Interviewer: The target is adaptor related protein complex 1 subunit sigma 3.

Target sequence: MIHFILLFSRQGKLRLQKWYTTLPDKERKKITREIVQTILARNQKMSSFVDWKDLKLVYKRCMLVYIFAVQ

Starting minibinder: SEVINFLDGIMRAVDAGSPIVEYLGRNENGVEELQRVPIDVDPEEGPDLHDPAVRARRRAELMRIIKIALIWMKATLKRLLQ

Predicted structure:
């Protein structure tokens, strides 16, 4: 199941978000902040796959960063 | 599916130069209706962003970059569903 999709800049600006789980805006902002920080801190040679809490993040880093979060 | 509708909606918004994605998706009550999701295409940094012509050029560039990302997002989705 896809939990959410995020698209953000290489500088960390969120460009697009879509949530498939019902969460309060406060929690969505918290999760977004943590994920952006985690992904942008990774070396570009690292895999496009990371375990994050109970989710699997599938991402690609190019001119923008996109993420699918799946269970 | 709703995810495919969303991705197709992004494509339509980019082709139209629109910062709003419209697609058919389920609301909070489970009823399918037109959904609207914004795309943030405001330039965040760079030289001469005070100039409206520069901002417009950067906004158009962001739209093209988003279209490229959409192609990769669709390919990724296909792999996840296999």
């Amino acid at each position: 199941m896809i939990h959410f999709i995020l698209l953000f800049s290489r500088q960390g600006k969120l460009r697009l978000q879509k949530w498939y789980t019902t969460l309060p805006d406060k929690e969505r902002k918290k999760i977004t902040r943590e994920i952006v920080q985690t992904i942008l801190a990774r070396n570009q040679k690292m895999s496009s796959f990371v375990d994050w809490k109970d989710l699997k993040l599938v991402y690609k880093r190019c001119m923008l960063v996109y993420i699918f979060a799946v269970q | 599916s709703e995810v495919i509708n969303f991705l197709d909606g992004i494509m339509r918004a980019v082709d139209a130069g629109s910062p709003i994605v419209e697609y058919l998706g389920r609301n909070e009550n489970g009823v399918e209706e037109l959904q609207r999701v914004p795309i943030d295409v405001d330039p965040e940094e760079g030289p001469d962003l005070h100039d409206p012509a520069v901002r417009a050029r950067r906004r158009a560039e962001l739209m093209r970059i988003i279209k490229i990302a959409l192609i990769w997002m669709k390919a990724t989705l296909k792999r996840l569903l296999q």

Designer: All structures and binding effects here are computed predictions, not measurements.

Interviewer: What does swapping the binder's glutamate 44 to threonine do?

Designer: This loop glutamate hydrogen-bonds to target Ser9 and lies against Gln11 and Lys13. The swap is predicted to be neutral, so the start remains our reference, the best design so far. Threonine keeps only Lys13, but binder Glu45 picks up Gln11, perhaps compensating.

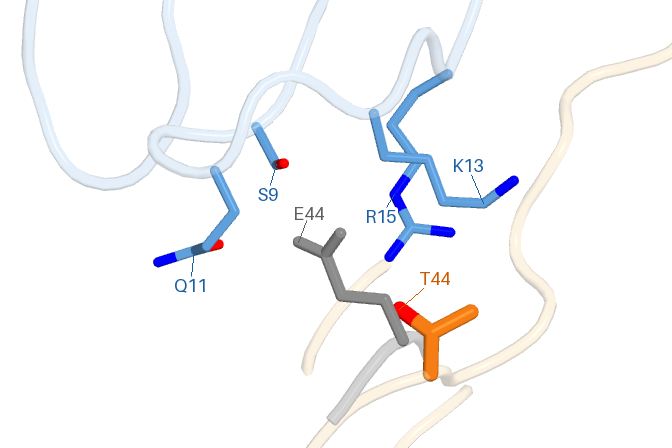
Glutamate 44 to threonine, with the old side chain gray, the new one orange, and target Ser9, Gln11, Lys13 and Arg15 blue. These views use one predicted model apiece and draw its polar contacts as dashes; a bond that most other predictions lack is treated as absent in the text.

Interviewer: And glutamate 44 to arginine, with methionine 73 to histidine?

Designer: Glu44 has those same partners, while Met73, in the second helix, rests on target Tyr66 and Phe68. Computed binding goes down sharply. No reliable bound structure emerges, so contacts cannot say which swap is responsible.

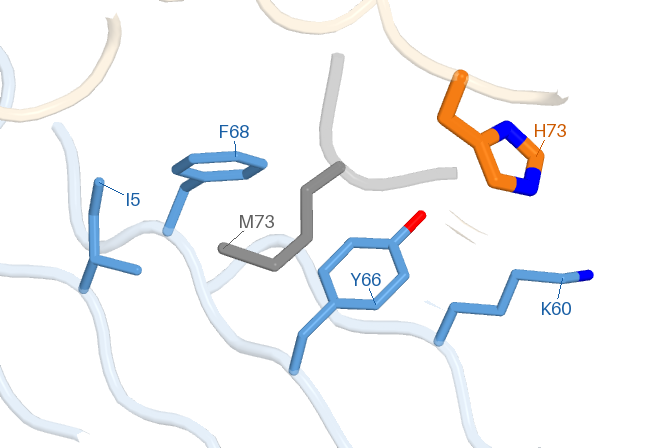
Methionine 73 to histidine, overlaid on the reference pose, with target Ile5, Lys60, Tyr66 and Phe68.

Interviewer: What about aspartate 40 to tyrosine and alanine 69 to isoleucine?

Designer: Loop residue Asp40 forms salt bridges with target Lys13 and Arg15 and pairs with Arg15's backbone. Ala69, in the second helix, grazes target Tyr66. This mutant is a poorer predicted binder. Ile69 reaches target Cys62, Leu64 and Tyr66, but Tyr40 hardly meets Arg15. New salt bridges from binder Asp42 and Glu45 apparently cannot make up the difference.

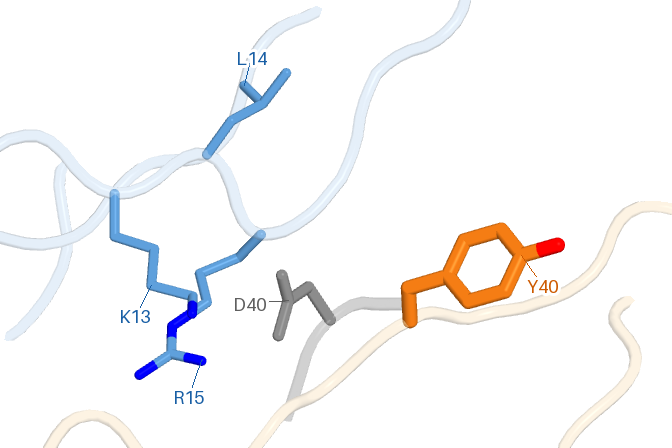
Aspartate 40 to tyrosine, with target Lys13, Leu14 and Arg15.

Interviewer: How about isoleucine 10 to alanine with isoleucine 65 to asparagine?

Designer: Ile10, in the first helix, touches target Leu16, and Ile65, in the second, touches target Met63 and Leu64. The pair is predicted to strengthen binding greatly and becomes the reference. Ala10 has no lasting contact, while Asn65 keeps both partners. A polar residue may suit that loop's edge, but the contacts don't explain the gain, and neither swap is isolated.

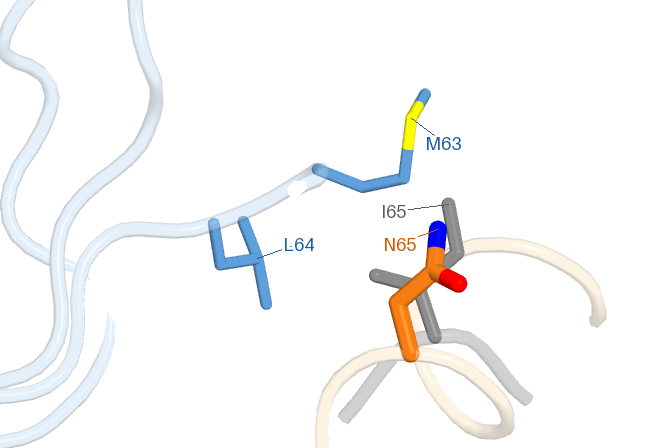
Isoleucine 65 to asparagine, with target Met63 and Leu64.

Interviewer: What comes of glutamate 2 to aspartate plus valine 41 to leucine?

Designer: Glu2, in the first helix, brushes target Tyr20, and loop residue Val41 brushes target Arg15. Computed binding goes up, and both swaps carry forward. Both contacts stay marginal, but binder Ile39 settles against target Leu16, suggesting a subtle loop adjustment.

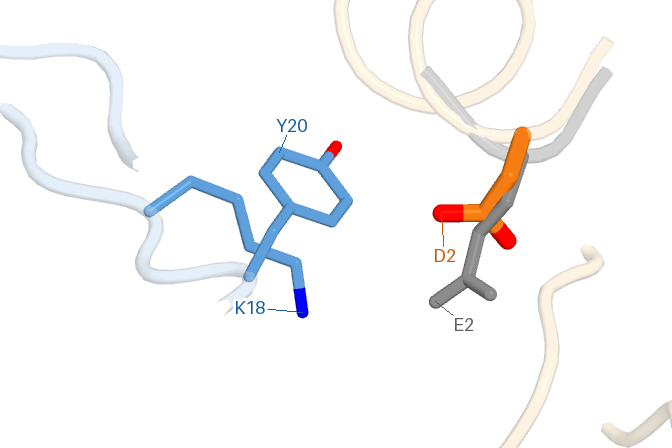
Glutamate 2 to aspartate, with target Lys18 and Tyr20.

Interviewer: And then aspartate 2 to serine?

Designer: Asp2 only skims target Tyr20. Replacing it is predicted to be harmless, and the reference stands. Serine has no stable partner, so that contact probably contributes little.

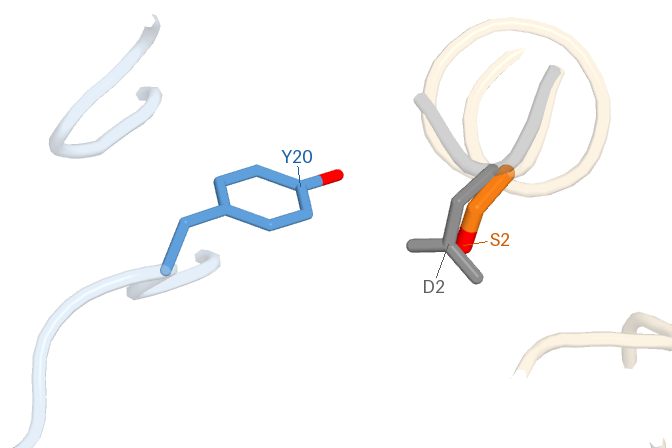
Aspartate 2 to serine, beside target Tyr20.

Interviewer: What about valine 3 to phenylalanine with methionine 73 to leucine?

Designer: Val3, in the first helix, sits against target Ile2 and Tyr20, and Met73 now covers target Ile5, Tyr66 and Phe68. The mutant is a far poorer predicted binder. Phe3 adds target Phe4, Ile5 and Lys18, while Leu73 leaves both aromatic rings, touching only Ile2 and Ile5. The binder's loop also loses bonds to target Arg15 and Ser9, so the repacking may strain the wider interface.

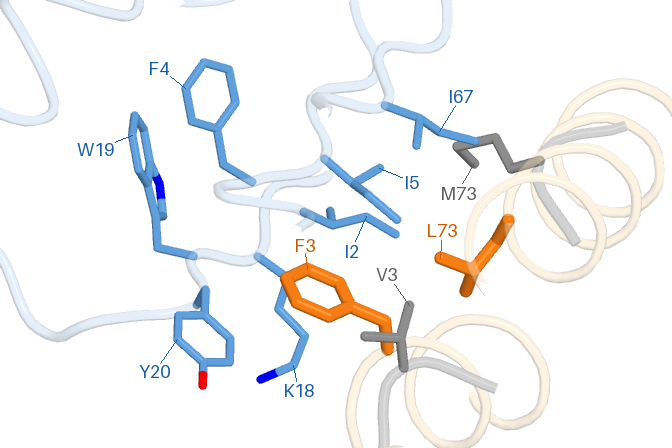
Valine 3 to phenylalanine and methionine 73 to leucine, with target residues including Ile2, Phe4, Ile5, Lys18 and Tyr20.

Interviewer: And arginine 58 to lysine?

Designer: Arg58, in the second helix, has no persistent target contact. Computed binding holds level, leaving the reference in place. Lysine finds no partner either, which probably explains it.

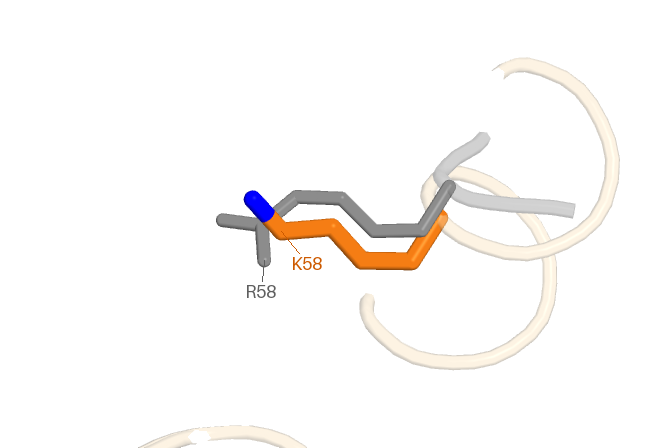
Arginine 58 to lysine, with no target residue close enough to draw.

Interviewer: How does glutamate 44 to aspartate fare with alanine 60 to glutamate?

Designer: Glu44 meets target Ser9, Gln11 and Lys13, while Ala60, in the second helix, has no regular partner. The pair is predicted to be neutral and isn't kept. Asp44 gives up Ser9 and Gln11 for a salt bridge to target Arg15, plausibly an even trade. Glu60 stays unengaged.

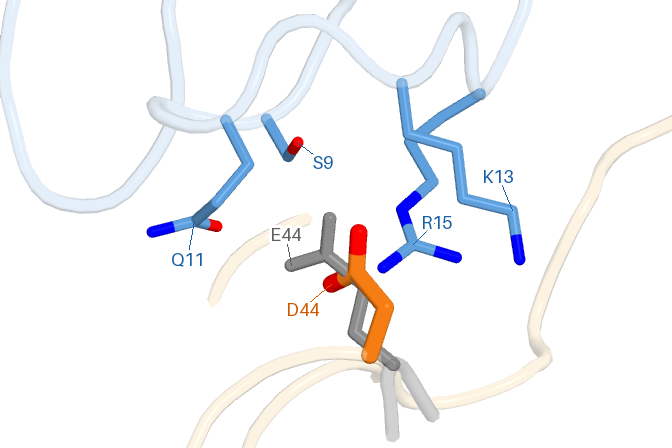
Glutamate 44 to aspartate, with target Ser9, Gln11, Lys13 and Arg15.

Interviewer: What of valine 21 to arginine and methionine 73 to glutamate?

Designer: Val21, in the first strand, grazes target Leu16, and Met73 lies on target Ile5, Tyr66 and Phe68. These swaps are predicted to be highly deleterious, and the complex has no dependable arrangement. Burying a charge on that hydrophobic patch is a likely cost, though Arg21 may contribute.

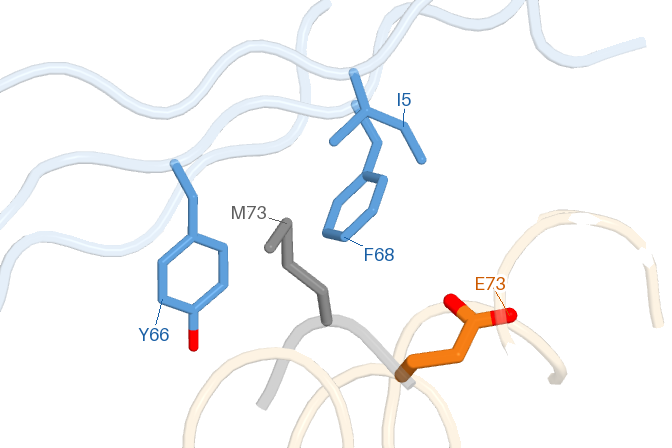
Methionine 73 to glutamate, with target Ile5, Tyr66 and Phe68.

Interviewer: And aspartate 2 to glutamate with glutamate 44 to aspartate?

Designer: Asp2 skims target Tyr20, and Glu44 meets target Ser9, Gln11 and Lys13. Computed binding is about the same, so the reference holds. Glu2 remains peripheral, Asp44 keeps Lys13 and again bridges to target Arg15, and binder Glu45 hydrogen-bonds to Gln11. The acidic loop seems able to redistribute its contacts.

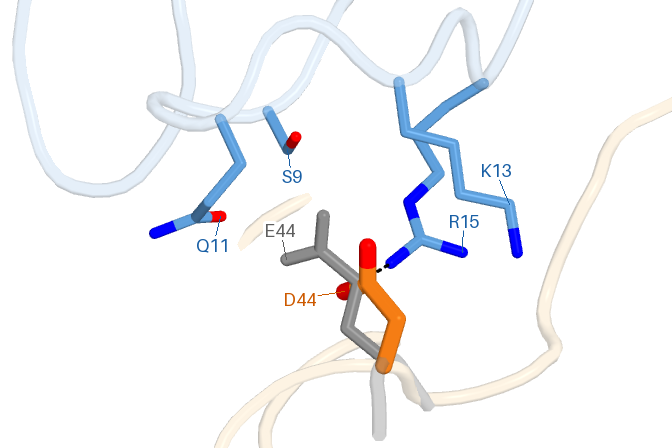
Glutamate 44 to aspartate, among target Ser9, Gln11, Lys13 and Arg15.

Interviewer: What does isoleucine 39 to tryptophan do?

Designer: Loop residue Ile39 leans on target Leu16. The swap is predicted to weaken binding. Tryptophan reaches nothing beyond Leu16, and binder Asp40 stops packing against target Arg15, so the bulky ring may disturb its neighbor.

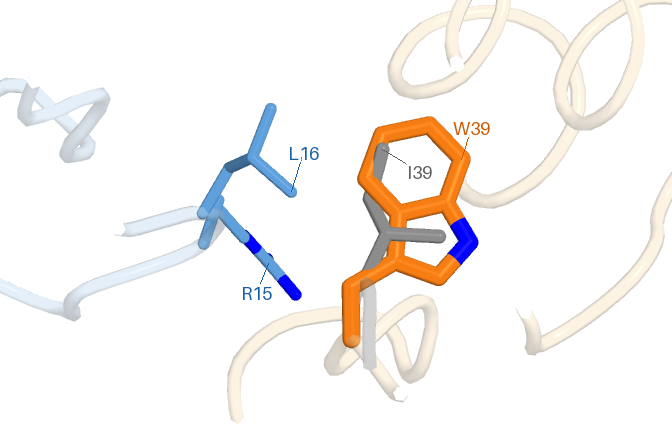
Isoleucine 39 to tryptophan, with target Arg15 and Leu16.

Interviewer: And leucine 77 to alanine?

Designer: Leu77, in the second helix, touches target Ile2. This swap is predicted to be beneficial and joins the reference. Ala77 sits against target Phe68, while binder Asp2 gains a hydrogen bond to target Tyr20, and binder Glu44 a salt bridge to target Arg15. The smaller side chain may let the helix seat more comfortably.

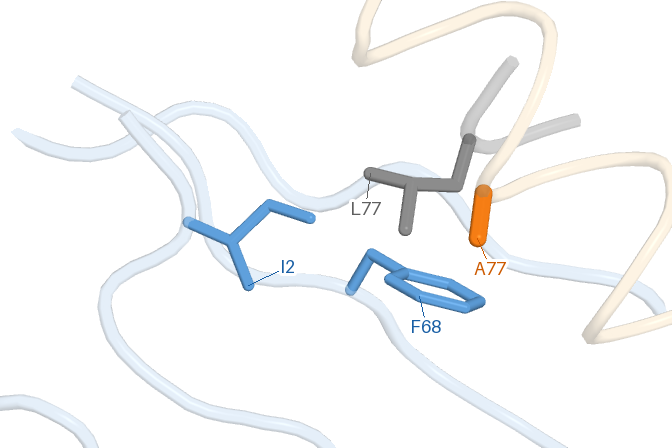
Leucine 77 to alanine, with target Ile2 and Phe68.

Interviewer: How about valine 3 to tyrosine plus tryptophan 72 to glutamine?

Designer: Val3 contacts target Ile2 and Tyr20. Trp72, in the second helix, covers target Lys60 and Tyr66, with a backbone hydrogen bond to the latter. The combination is predicted to be neutral and isn't carried forward. Tyr3 adds a hydrogen bond to Ile2's backbone, while Gln72 retains only the packing against Tyr66, so a gain may offset a loss.

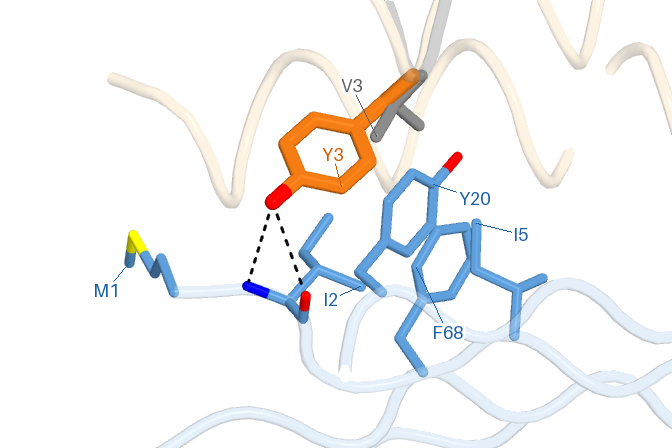
Valine 3 to tyrosine, with target Met1, Ile2, Ile5, Tyr20 and Phe68.

Interviewer: What about aspartate 42 to glutamate with alanine 53 to valine?

Designer: Loop residue Asp42 makes a backbone hydrogen bond to target Arg15, and Ala53, in the second helix, lacks a steady partner. Computed binding hardly moves, and the reference stays. Glu42 keeps the bond, which presumably doesn't depend on side-chain length, and Val53 remains uninvolved.

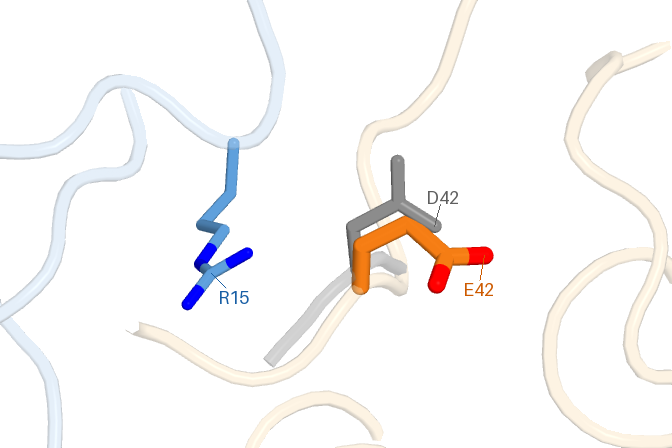
Aspartate 42 to glutamate, beside target Arg15.

Interviewer: And threonine 76 to serine?

Designer: Thr76, in the second helix, hydrogen-bonds to target Tyr66 and nestles against it and Phe68. The swap is predicted to be very harmful. Serine holds neither residue, the binder shifts, and its loop loses the bond to target Ser9 and rearranges around target Arg15. Threonine's methyl group probably both fills space and orients the hydroxyl.

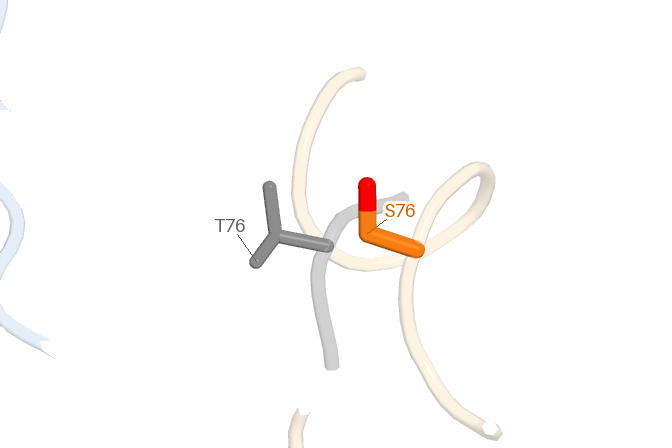
Threonine 76 to serine, with the old binder overlaid on the new pose and no target residue close enough to draw.

Interviewer: Which design comes out best overall?

Designer: The one carrying Asp2, Ala10, Leu41, Asn65 and Ala77. It is a far better predicted binder than the start, with a confidently modelled interface.

Final sequence: SDVINFLDGAMRAVDAGSPIVEYLGRNENGVEELQRVPIDLDPEEGPDLHDPAVRARRRAELMRNIKIALIWMKATAKRLLQ

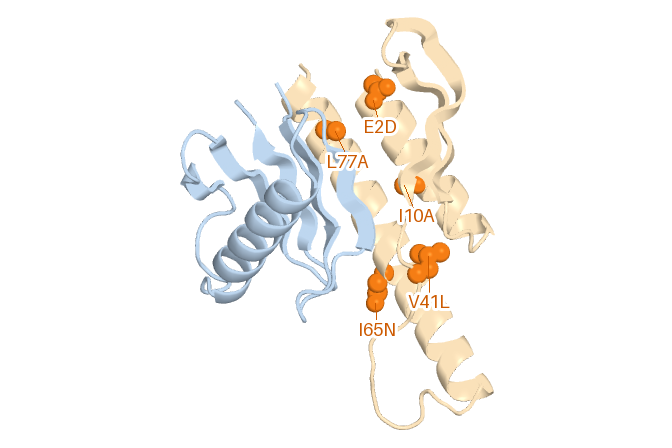
The final complex, with the target pale blue, the binder pale orange, and side chains that differ from the start as orange spheres.

Interviewer: So what does this target want from a binder?

Designer: The predictions favor a close fit over target Tyr66 and Phe68, with flexible, nonpolar methionine at binder position 73, threonine at 76 and a small alanine at 77. They also favor an acidic loop, especially Asp40, facing target Lys13 and Arg15, though position 44 accepts threonine or aspartate. Binder Val3, Phe6 and Ile39 supply hydrophobic contact around target Ile2, Tyr20 and Leu16. Ala10 with Asn65, and Asp2 with Leu41, are supported only as pairs.

They argue against serine at 76 and tryptophan at 39. Replacing Asp40 or Met73 also looks risky, although that evidence comes entirely from double mutants.